# Design review: a minibinder against excinuclease ABC subunit A

The starting design is an 83-residue helical minibinder that meets its target through its second and third helices and the loop that follows. The target is excinuclease ABC subunit A from the Erythrobacter/Porphyrobacter group, and the sequence used may be a single domain of it.

Target sequence: MRSTSLVGLCVLALASCGQAPEGLAEDSARNNKDGAVSVTTASLSATRSNPPEDQYIECVNAKPNGTTTRHFFIIYGGALKSYSSFRNYARDLCDPGQPDCAMGWQGDKIGSYSKNGNGVINQLLVDLDSMTMERAVTTAARGVEISQATCTASPLPEGIIID

Starting binder sequence: DAALQRALAQLMPLAAEAGPLKRQLRDNPDLSEAERRRIEAQIRRIKRASYDPFDVVDEYLQQNPGARPALRGYQAIFRRNLN

Predicted complex (target, then binder):
């Protein structure tokens, strides 16, 4: 798992005085404000400058115990869609007006935020330059749990239906 | 496993409801604008109701990829009627 403590040291170079940057760096020793936990419904934009071409992104988390989890994304016309391989179908992740749900761009990265009825928060952030994804799952019982994945890009799946 | 079964049980009636409506739109090009819009609204409502159970199926298959062959019959039905 990648450490972000070097990023915390770079924050000390900020000219902002009087704020509590040390507290933020301390509170997020493993999970800084630049990772998946920084993703909120407010931090995501439907558009970005110079969006990538239409493509399919698959991110795979291979845990030490041999199990895997896969996450799928579609870039289509510069917009992000959730993809179902079961249906070969892409749609908006969130219903119109759905609270506590968003998928979009955080800068140049793919971001997603959702909170379910049990208060479980799922956040992810895909860095298309390094082709890696960080995912954060927050529960009352276990706090914030971070995982990393590697991603690949390919053309849109043959026969995909995009809603 | 029980969550998967519940999700499939939710999806089958939705597919059974949506299929005829989609065929009605396809087969009757001379429907009035009001009737066409009403049928389209019904289809949108059904598709929206299918999102949560489809999320359960997709999450299950992310964690259990070996189950994909067993779901192929459902997959064909759902692609035809709910996509």
């Amino acid at each position: 798992m990648r450490s972000t403590s070097l990023v915390g040291l770079c924050v000390l170079a900020l000219a902002s005085c009087g704020q509590a940057p040390e507290g933020l760096a301390e509170d997020s020793a493993r999970n800084n404000k630049d990772g998946a936990v920084s993703v909120t419904t407010a931090s995501l934009s439907a558009t970005r400058s110079n969006p990538p071409e239409d493509q399919y992104i698959e991110c795979v988390n291979a845990k030490p115990n041999g199990t895997t989890t896969r996450h799928f994304f579609i870039i289509y016309g510069g917009a992000l869609k959730s993809y179902s391989s079961f249906r070969n179908y892409a749609r908006d992740l969130c219903d119109p007006g759905q609270p506590d749900c968003a998928m979009g761009w955080q800068g140049d990265k793919i971001g997603s935020y959702s909170k379910n009825g049990n208060g479980v928060i799922n956040q992810l952030l895909v860095d298309l330059d390094s082709m890696t994804m960080e995912r954060a799952v927050t529960t009352a019982a276990r706090g914030v749990e971070i995982s990393q994945a590697t991603c690949t890009a390919s053309p849109l799946p043959e026969g995909i239906i995009i809603d | 496993d029980a969550a998967l079964q519940r999700a499939l049980a939710q999806l089958m009636p939705l597919a059974a409801e949506a299929g005829p409506l989609k065929r009605q739109l396809r087969d009757n090009p001379d429907l009035s604008e009001a009737e066409r819009r009403r049928i389209e609204a019904q289809i949108r409502r059904i598709k929206r109701a299918s999102y949560d159970p489809f999320d359960v199926v997709d999450e299950y298959l992310q964690q259990n990829p070996g189950a994909r062959p067993a779901l192929r019959g459902y997959q064909a039905i759902f692609r035809r009627n709910l996509n």

Binder residues F54, V57, L61, L71, Q75 and F78 gather around the target's F86, which sits in a loop. Nearby, binder D58 hydrogen bonds to target S84, and binder R79 to the backbone of that loop. On one flank, binder Y51 and D55 meet target R91, and on the other, binder Q62 meets target R70.

All structures and changes in binding described here come from computation, not experiment. Every mutation is in the binder, and each round is built on and compared with the reference, the best design up to that point.

## Round 1: Y74L

With Y74L, the modelled interface improves. Y74, on helix 3, only grazes target F86, and leucine makes no steady target contact. Binder R68 also loses its hydrogen bond to target S85, so the contacts do not explain the gain. Leucine may simply suit the helix better. Y74L enters the reference.

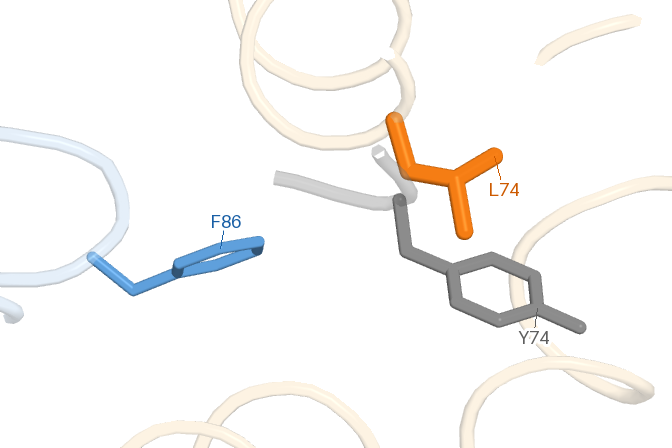
Y74L beside target F86, with the old side chain in gray, the new one in orange and the target in blue. Dashes in these pictures mark polar contacts in a single prediction; the text counts only contacts that most of the models share.

## Round 2: Q62R

Q62R ranks lower and is dropped. At this helix 2 position, glutamine and arginine both pack against target R70 and F72, while binder N83 gains packing on target R87. The arginine finds no acidic partner in this model, so it plausibly brings a positive charge toward target R70 with nothing to offset it.

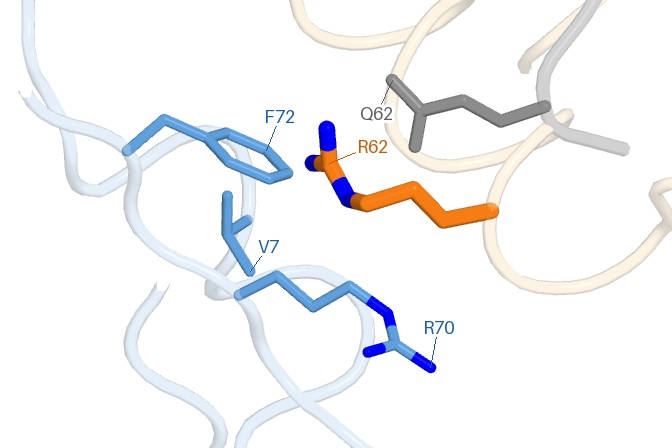
Q62R with target V7, R70 and F72.

## Round 3: F54Y

F54Y is predicted to be severely damaging and is rejected. F54, on helix 2, lies against target F86 and R87, but with tyrosine the binder has no reliable placement. The only addition is a hydroxyl, which suggests a snug, nonpolar site with little room for a group that needs a hydrogen-bond partner.

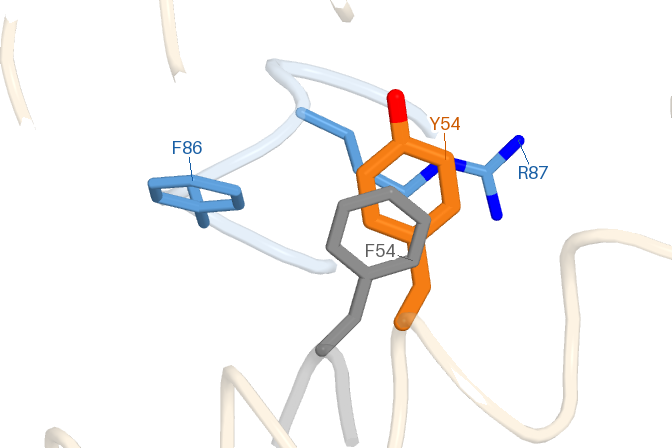
F54Y with target F86 and R87.

## Round 4: F54L + L61V

Under F54L + L61V, the modelled interface deteriorates. L54 keeps its contact with target R87 but loses target F86, while V61, further along helix 2, still touches F86. Both side chains shrink, probably leaving the target's ring less well covered, though their separate costs are unknown. Neither is kept.

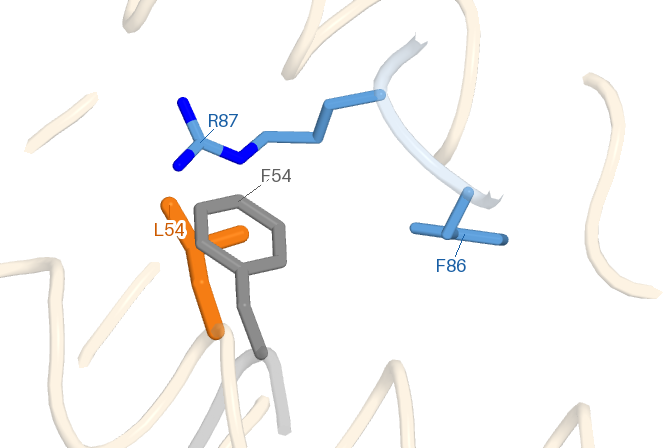
F54L with target F86 and R87.

## Round 5: L61W + N83I

L61W + N83I is predicted to be advantageous. The broad tryptophan covers target S85 as well as F86. In the binder's terminal loop, I83 gives up asparagine's hydrogen bonds to target R87 and packs against target R87, Y89 and I161.

The binder also shifts: its Y51 gains a hydrogen bond to target D95, while its K47 loses one to target Y89 and its R79 loses one to the target F86 backbone. Wider nonpolar contact is a reasonable explanation, but neither mutation can be credited alone. Both are carried forward.

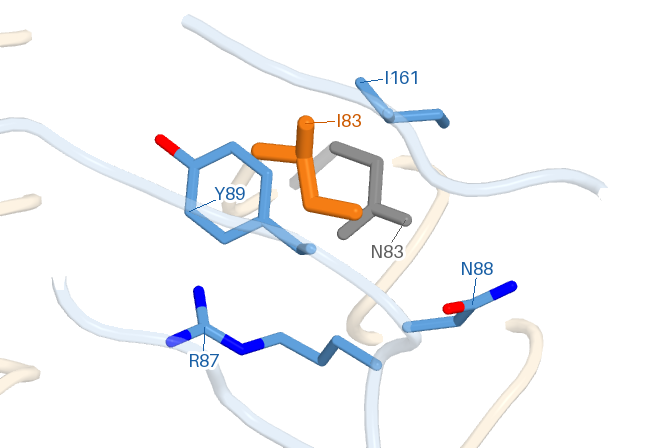
N83I with target R87, N88, Y89 and I161.

## Round 6: V57M + Q62R + R79H

V57M + Q62R + R79H ranks far lower. M57 still packs on target F86. R62 trades glutamine's hydrogen bond to target S85 for a salt bridge with target E58, close to the like charge of target R70. The shorter H79, on helix 3, loses both its packing on target R87 and its bond to that backbone, touching target I161 instead.

Binder R48 and Y51 also let go of target D95, and the binder L82 backbone releases target R87. These losses may outweigh the salt bridge. The reference stands.

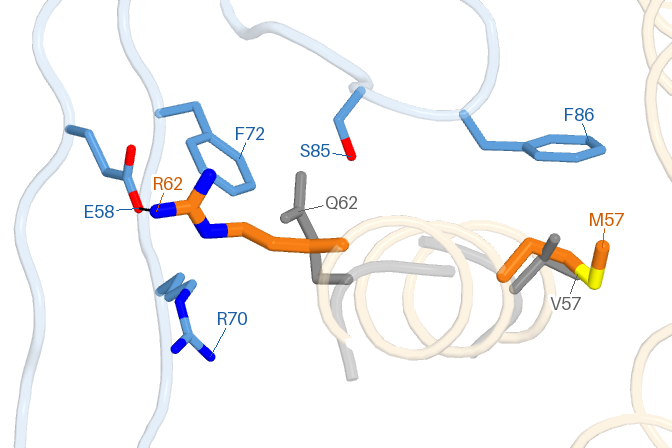
Q62R and V57M with target E58, R70, F72, S85 and F86.

## Round 7: A16R + E59Q + Q62R

A16R + E59Q + Q62R makes the design more likely to bind, by the model, and becomes the reference. Position 16, on helix 1, has no steady target contact before or after. On helix 2, E59 merely brushes target T68, whereas Q59 packs on target R70 and hydrogen bonds to its backbone. R62 again gives up target S85, packing on target E58, R70 and F72 and forming the salt bridge with E58 despite the nearby positive charge.

Q62R has now appeared in both lower- and higher-ranking designs, so its value may depend on context. Here it has an acidic partner and R79 is intact, but its own contribution is not isolated.

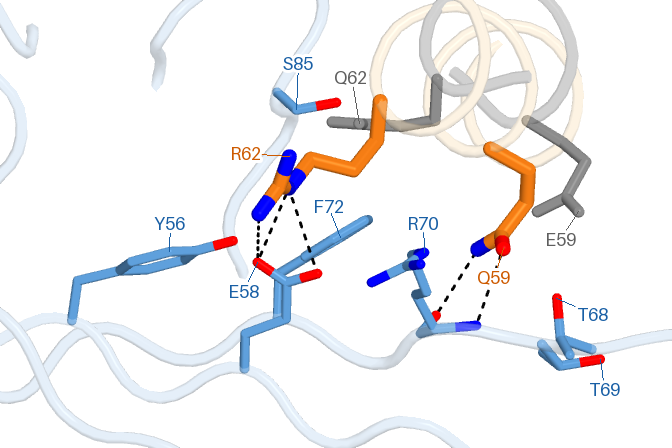
Q62R and E59Q with target residues including E58, T68, R70 and F72.

## Round 8: D58N + Q75D

D58N + Q75D is predicted to be highly damaging, and the variant has no dependable pose. In the reference, binder D58 on helix 2 hydrogen bonds to target S84, S85 and the backbone of S85 and F86. Binder Q75 on helix 3 packs on F86 and bonds to its backbone. Asparagine removes a charge well suited to backbone NH groups, and aspartate at 75 is shorter and cannot normally donate a hydrogen bond. Either could loosen the hold on the loop, and both are discarded.

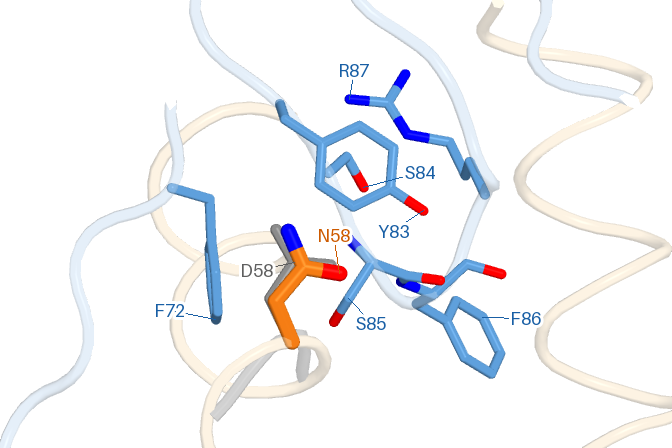
D58N laid onto the reference pose, with target residues including S84, S85 and F86.

## Round 9: R62L + F78R

With R62L + F78R, the modelled interface deteriorates sharply. No trustworthy pose remains to inspect. Leucine cannot reproduce R62's salt bridge to target E58, and arginine puts a charge where F78, on helix 3, packs against target F86. The latter looks especially costly, although the pair cannot be separated. The reference is unchanged.

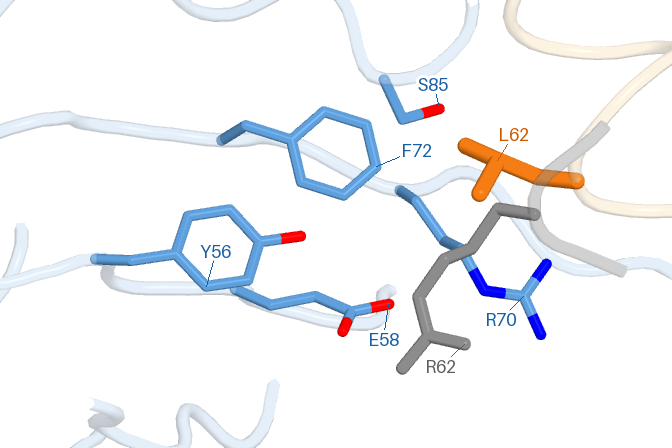
R62L with target Y56, E58, R70, F72 and S85.

## Round 10: F54T + D58L + R79L

F54T + D58L + R79L ranks far below the reference and is set aside. The model cannot place this binder with confidence. Threonine lacks the ring that lay against target F86 and R87, and the leucine side chains cannot hydrogen bond to the target's S84–R87 stretch as D58 and R79 did. Losing packing and polar anchors together probably accounts for the result.

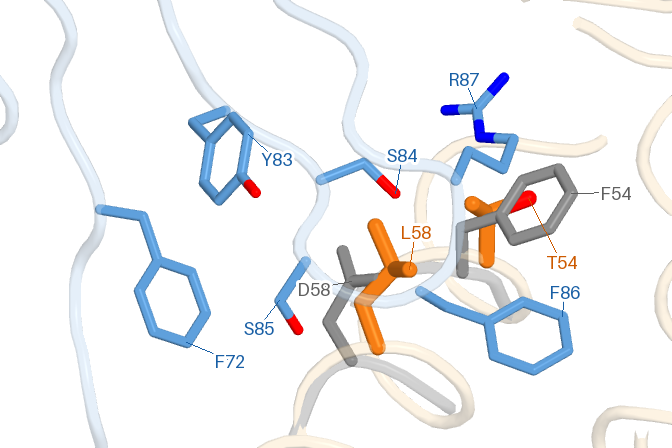
D58L and F54T laid onto the reference pose, with target residues including S84, S85, F86 and R87.

## Round 11: Y51N + W61F + R62W

Y51N + W61F + R62W is less likely to bind, by the model, and is not adopted. On helix 2, N51 packs on and hydrogen bonds to target R91 but lacks tyrosine's bond to target D95. F61 keeps target S85 and F86. W62 adds packing on target V60, but its salt bridge to target E58 becomes a hydrogen bond.

Binder K47 gains a salt bridge with target D163, while the binder D58 backbone loses target S85 and binder Q63 loses target R70. The new contacts apparently do not repay the lost ones.

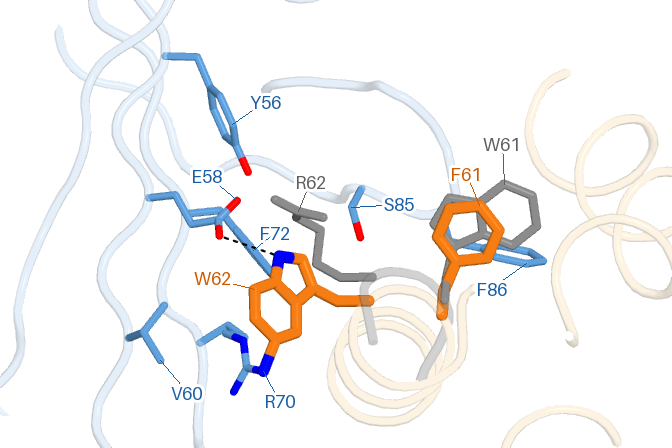
R62W and W61F with target residues including E58, V60, R70, F72, S85 and F86.

## Round 12: L74M

L74M is predicted to be tolerated, ranking about level with the reference. Both side chains make only glancing contact with target F86, consistent with a peripheral position that accepts either aliphatic residue. L74 stays.

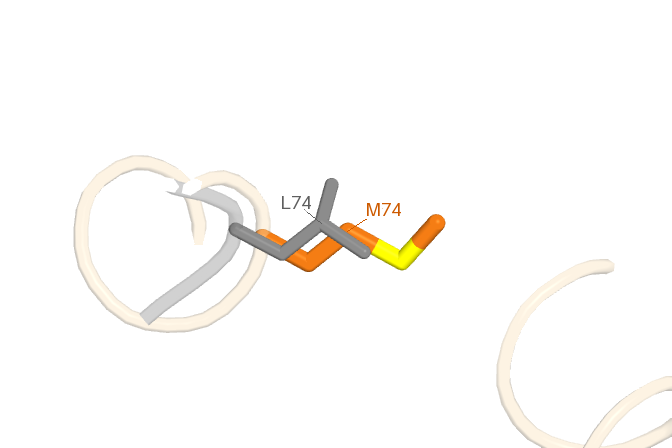
L74M, with no target residue close enough to be drawn.

## Round 13: Y51I

Y51I causes the modelled interface to deteriorate greatly. Tyrosine rests on target R91 and hydrogen bonds to target D95, whereas isoleucine scarcely reaches R91 and has no hydroxyl. On the other flank, binder R62 loses packing on target E58 and binder Q63 on target R70. This single mutation suggests that Y51 helps seat the whole helix, and the tyrosine is retained.

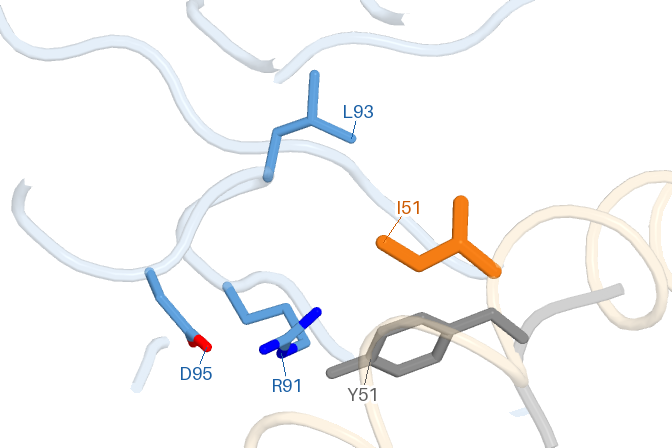
Y51I with target R91, L93 and D95.

## Round 14: Q59F + R79K + I83V

Q59F + R79K + I83V ranks much lower. F59 leaves target R70 and its backbone for target A13 and L14. K79 still packs on target R87 but no longer bonds to its backbone, while V83 keeps isoleucine's partners.

The pose moves. Binder K47 gains a salt bridge with target D163, but binder Y51 loses target D95, the binder D58 backbone loses target S85, and binder R62 loses packing on target E58. The missing backbone bonds may be what lets the binder slip. None of the mutations is kept.

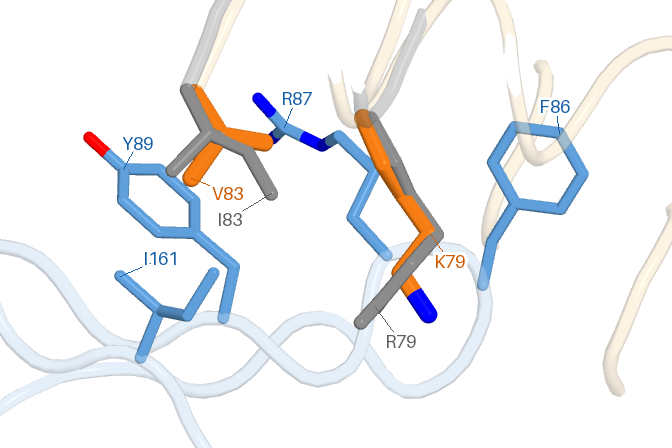
I83V and R79K, with the old binder laid onto the new pose, beside target F86, R87, Y89 and I161.

## Round 15: F54R + D58H

F54R + D58H is far less likely to bind, by the model, which finds no convincing pose. Arginine would put a positive charge where F54 packs on target F86 and the positively charged R87. Histidine is bulkier than aspartate and probably fits poorly into the hydrogen bonds around target S84 and S85. Both are rejected.

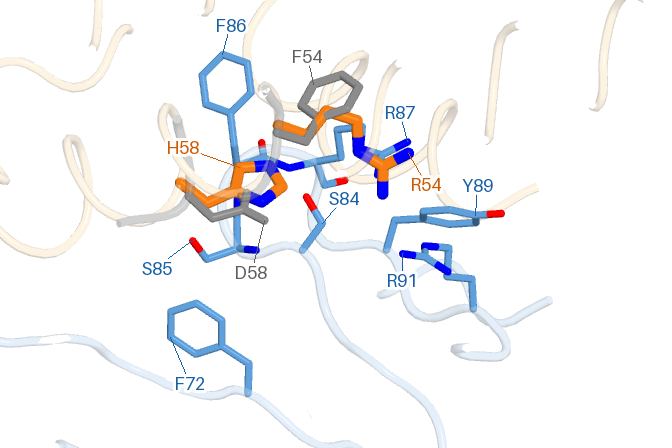
D58H and F54R laid onto the reference pose, with target residues including S84, S85, F86 and R87.

## Round 16: Y51Q

Y51Q is predicted to be very damaging and is dropped. No reliable pose emerges. Glutamine can hydrogen bond but lacks the ring that lies on target R91 and presents a hydroxyl to target D95. Taken with isoleucine and asparagine, it suggests that neither nonpolar bulk nor polarity alone replaces tyrosine.

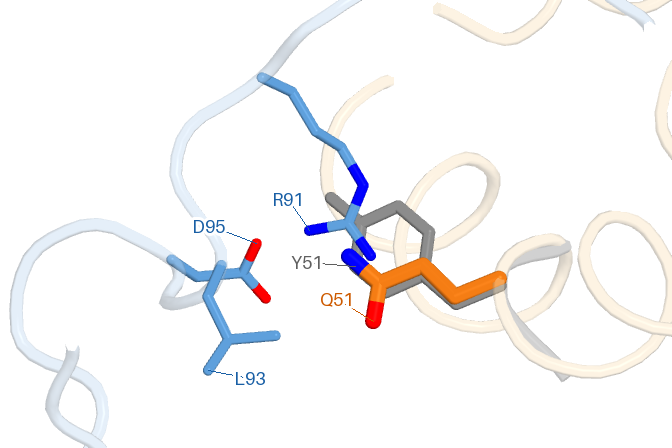
Y51Q laid onto the reference pose, with target R91, L93 and D95.

## Round 17: F54E + Q59V + R62Y

F54E + Q59V + R62Y ranks far lower, with no credible placement, and the reference holds. Glutamate puts a charge in the nonpolar site by target F86. Valine's side chain cannot bond to the target R70 backbone, and tyrosine cannot form a salt bridge with target E58. Earlier results make position 54 a likely contributor, but it is not isolated here.

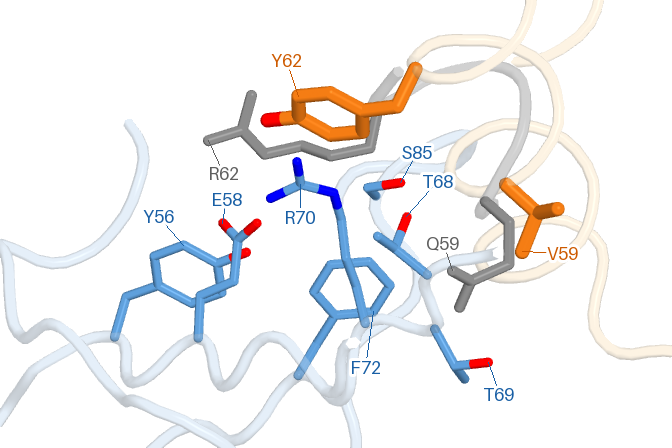
R62Y and Q59V laid onto the reference pose, with target residues including E58, T68, R70 and F72.

## The resulting design

The best design is the round 7 reference, carrying A16R + E59Q + L61W + Q62R + Y74L + N83I. It ranks far above the start, and its interface is predicted with confidence.

Final binder sequence: DAALQRALAQLMPLAREAGPLKRQLRDNPDLSEAERRRIEAQIRRIKRASYDPFDVVDQYWRQNPGARPALRGLQAIFRRNLI

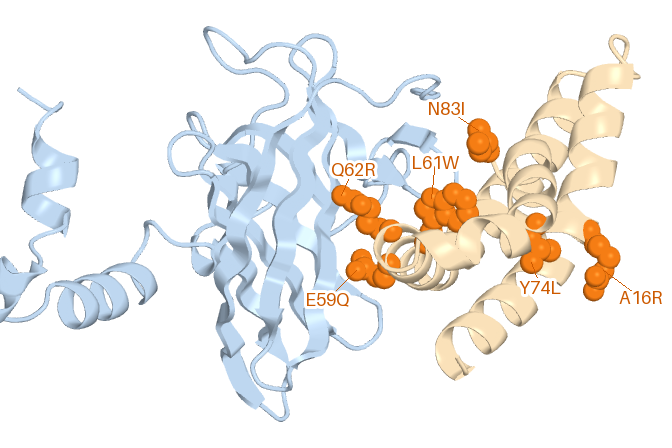
The whole final complex, with the target in pale blue, the binder in pale orange and side chains that differ from the start as orange spheres.

## What this target wants from a binder

The predictions favor a largely nonpolar pocket around target F86, built from binder F54, V57, W61, L71 and F78. Every variant that replaces F54 ranks lower, and even an added hydroxyl is heavily penalized. At nearby binder position 74, leucine or methionine is favored over tyrosine.

They also favor polar side chains that grip the target's S84–R87 stretch: aspartate at binder position 58, glutamine at 75 and arginine at 79. All designs that alter these rank far lower, though always with other mutations present.

On one flank, binder Y51 appears to need both its ring and its hydroxyl for target R91 and D95, and binder R48 adds a salt bridge to D95. Binder I83 covers target R87, Y89 and I161. On the other flank, the favored arrangement has binder Q59 bonding to the target R70 backbone, binder Q63 to target T68, and binder R62 pairing with target E58.

The predictions argue against shrinking the pocket residues or introducing charge among them, replacing Y51, giving up hydrogen bonds to the target loop's backbone, and placing arginine near target R70 without an acidic partner.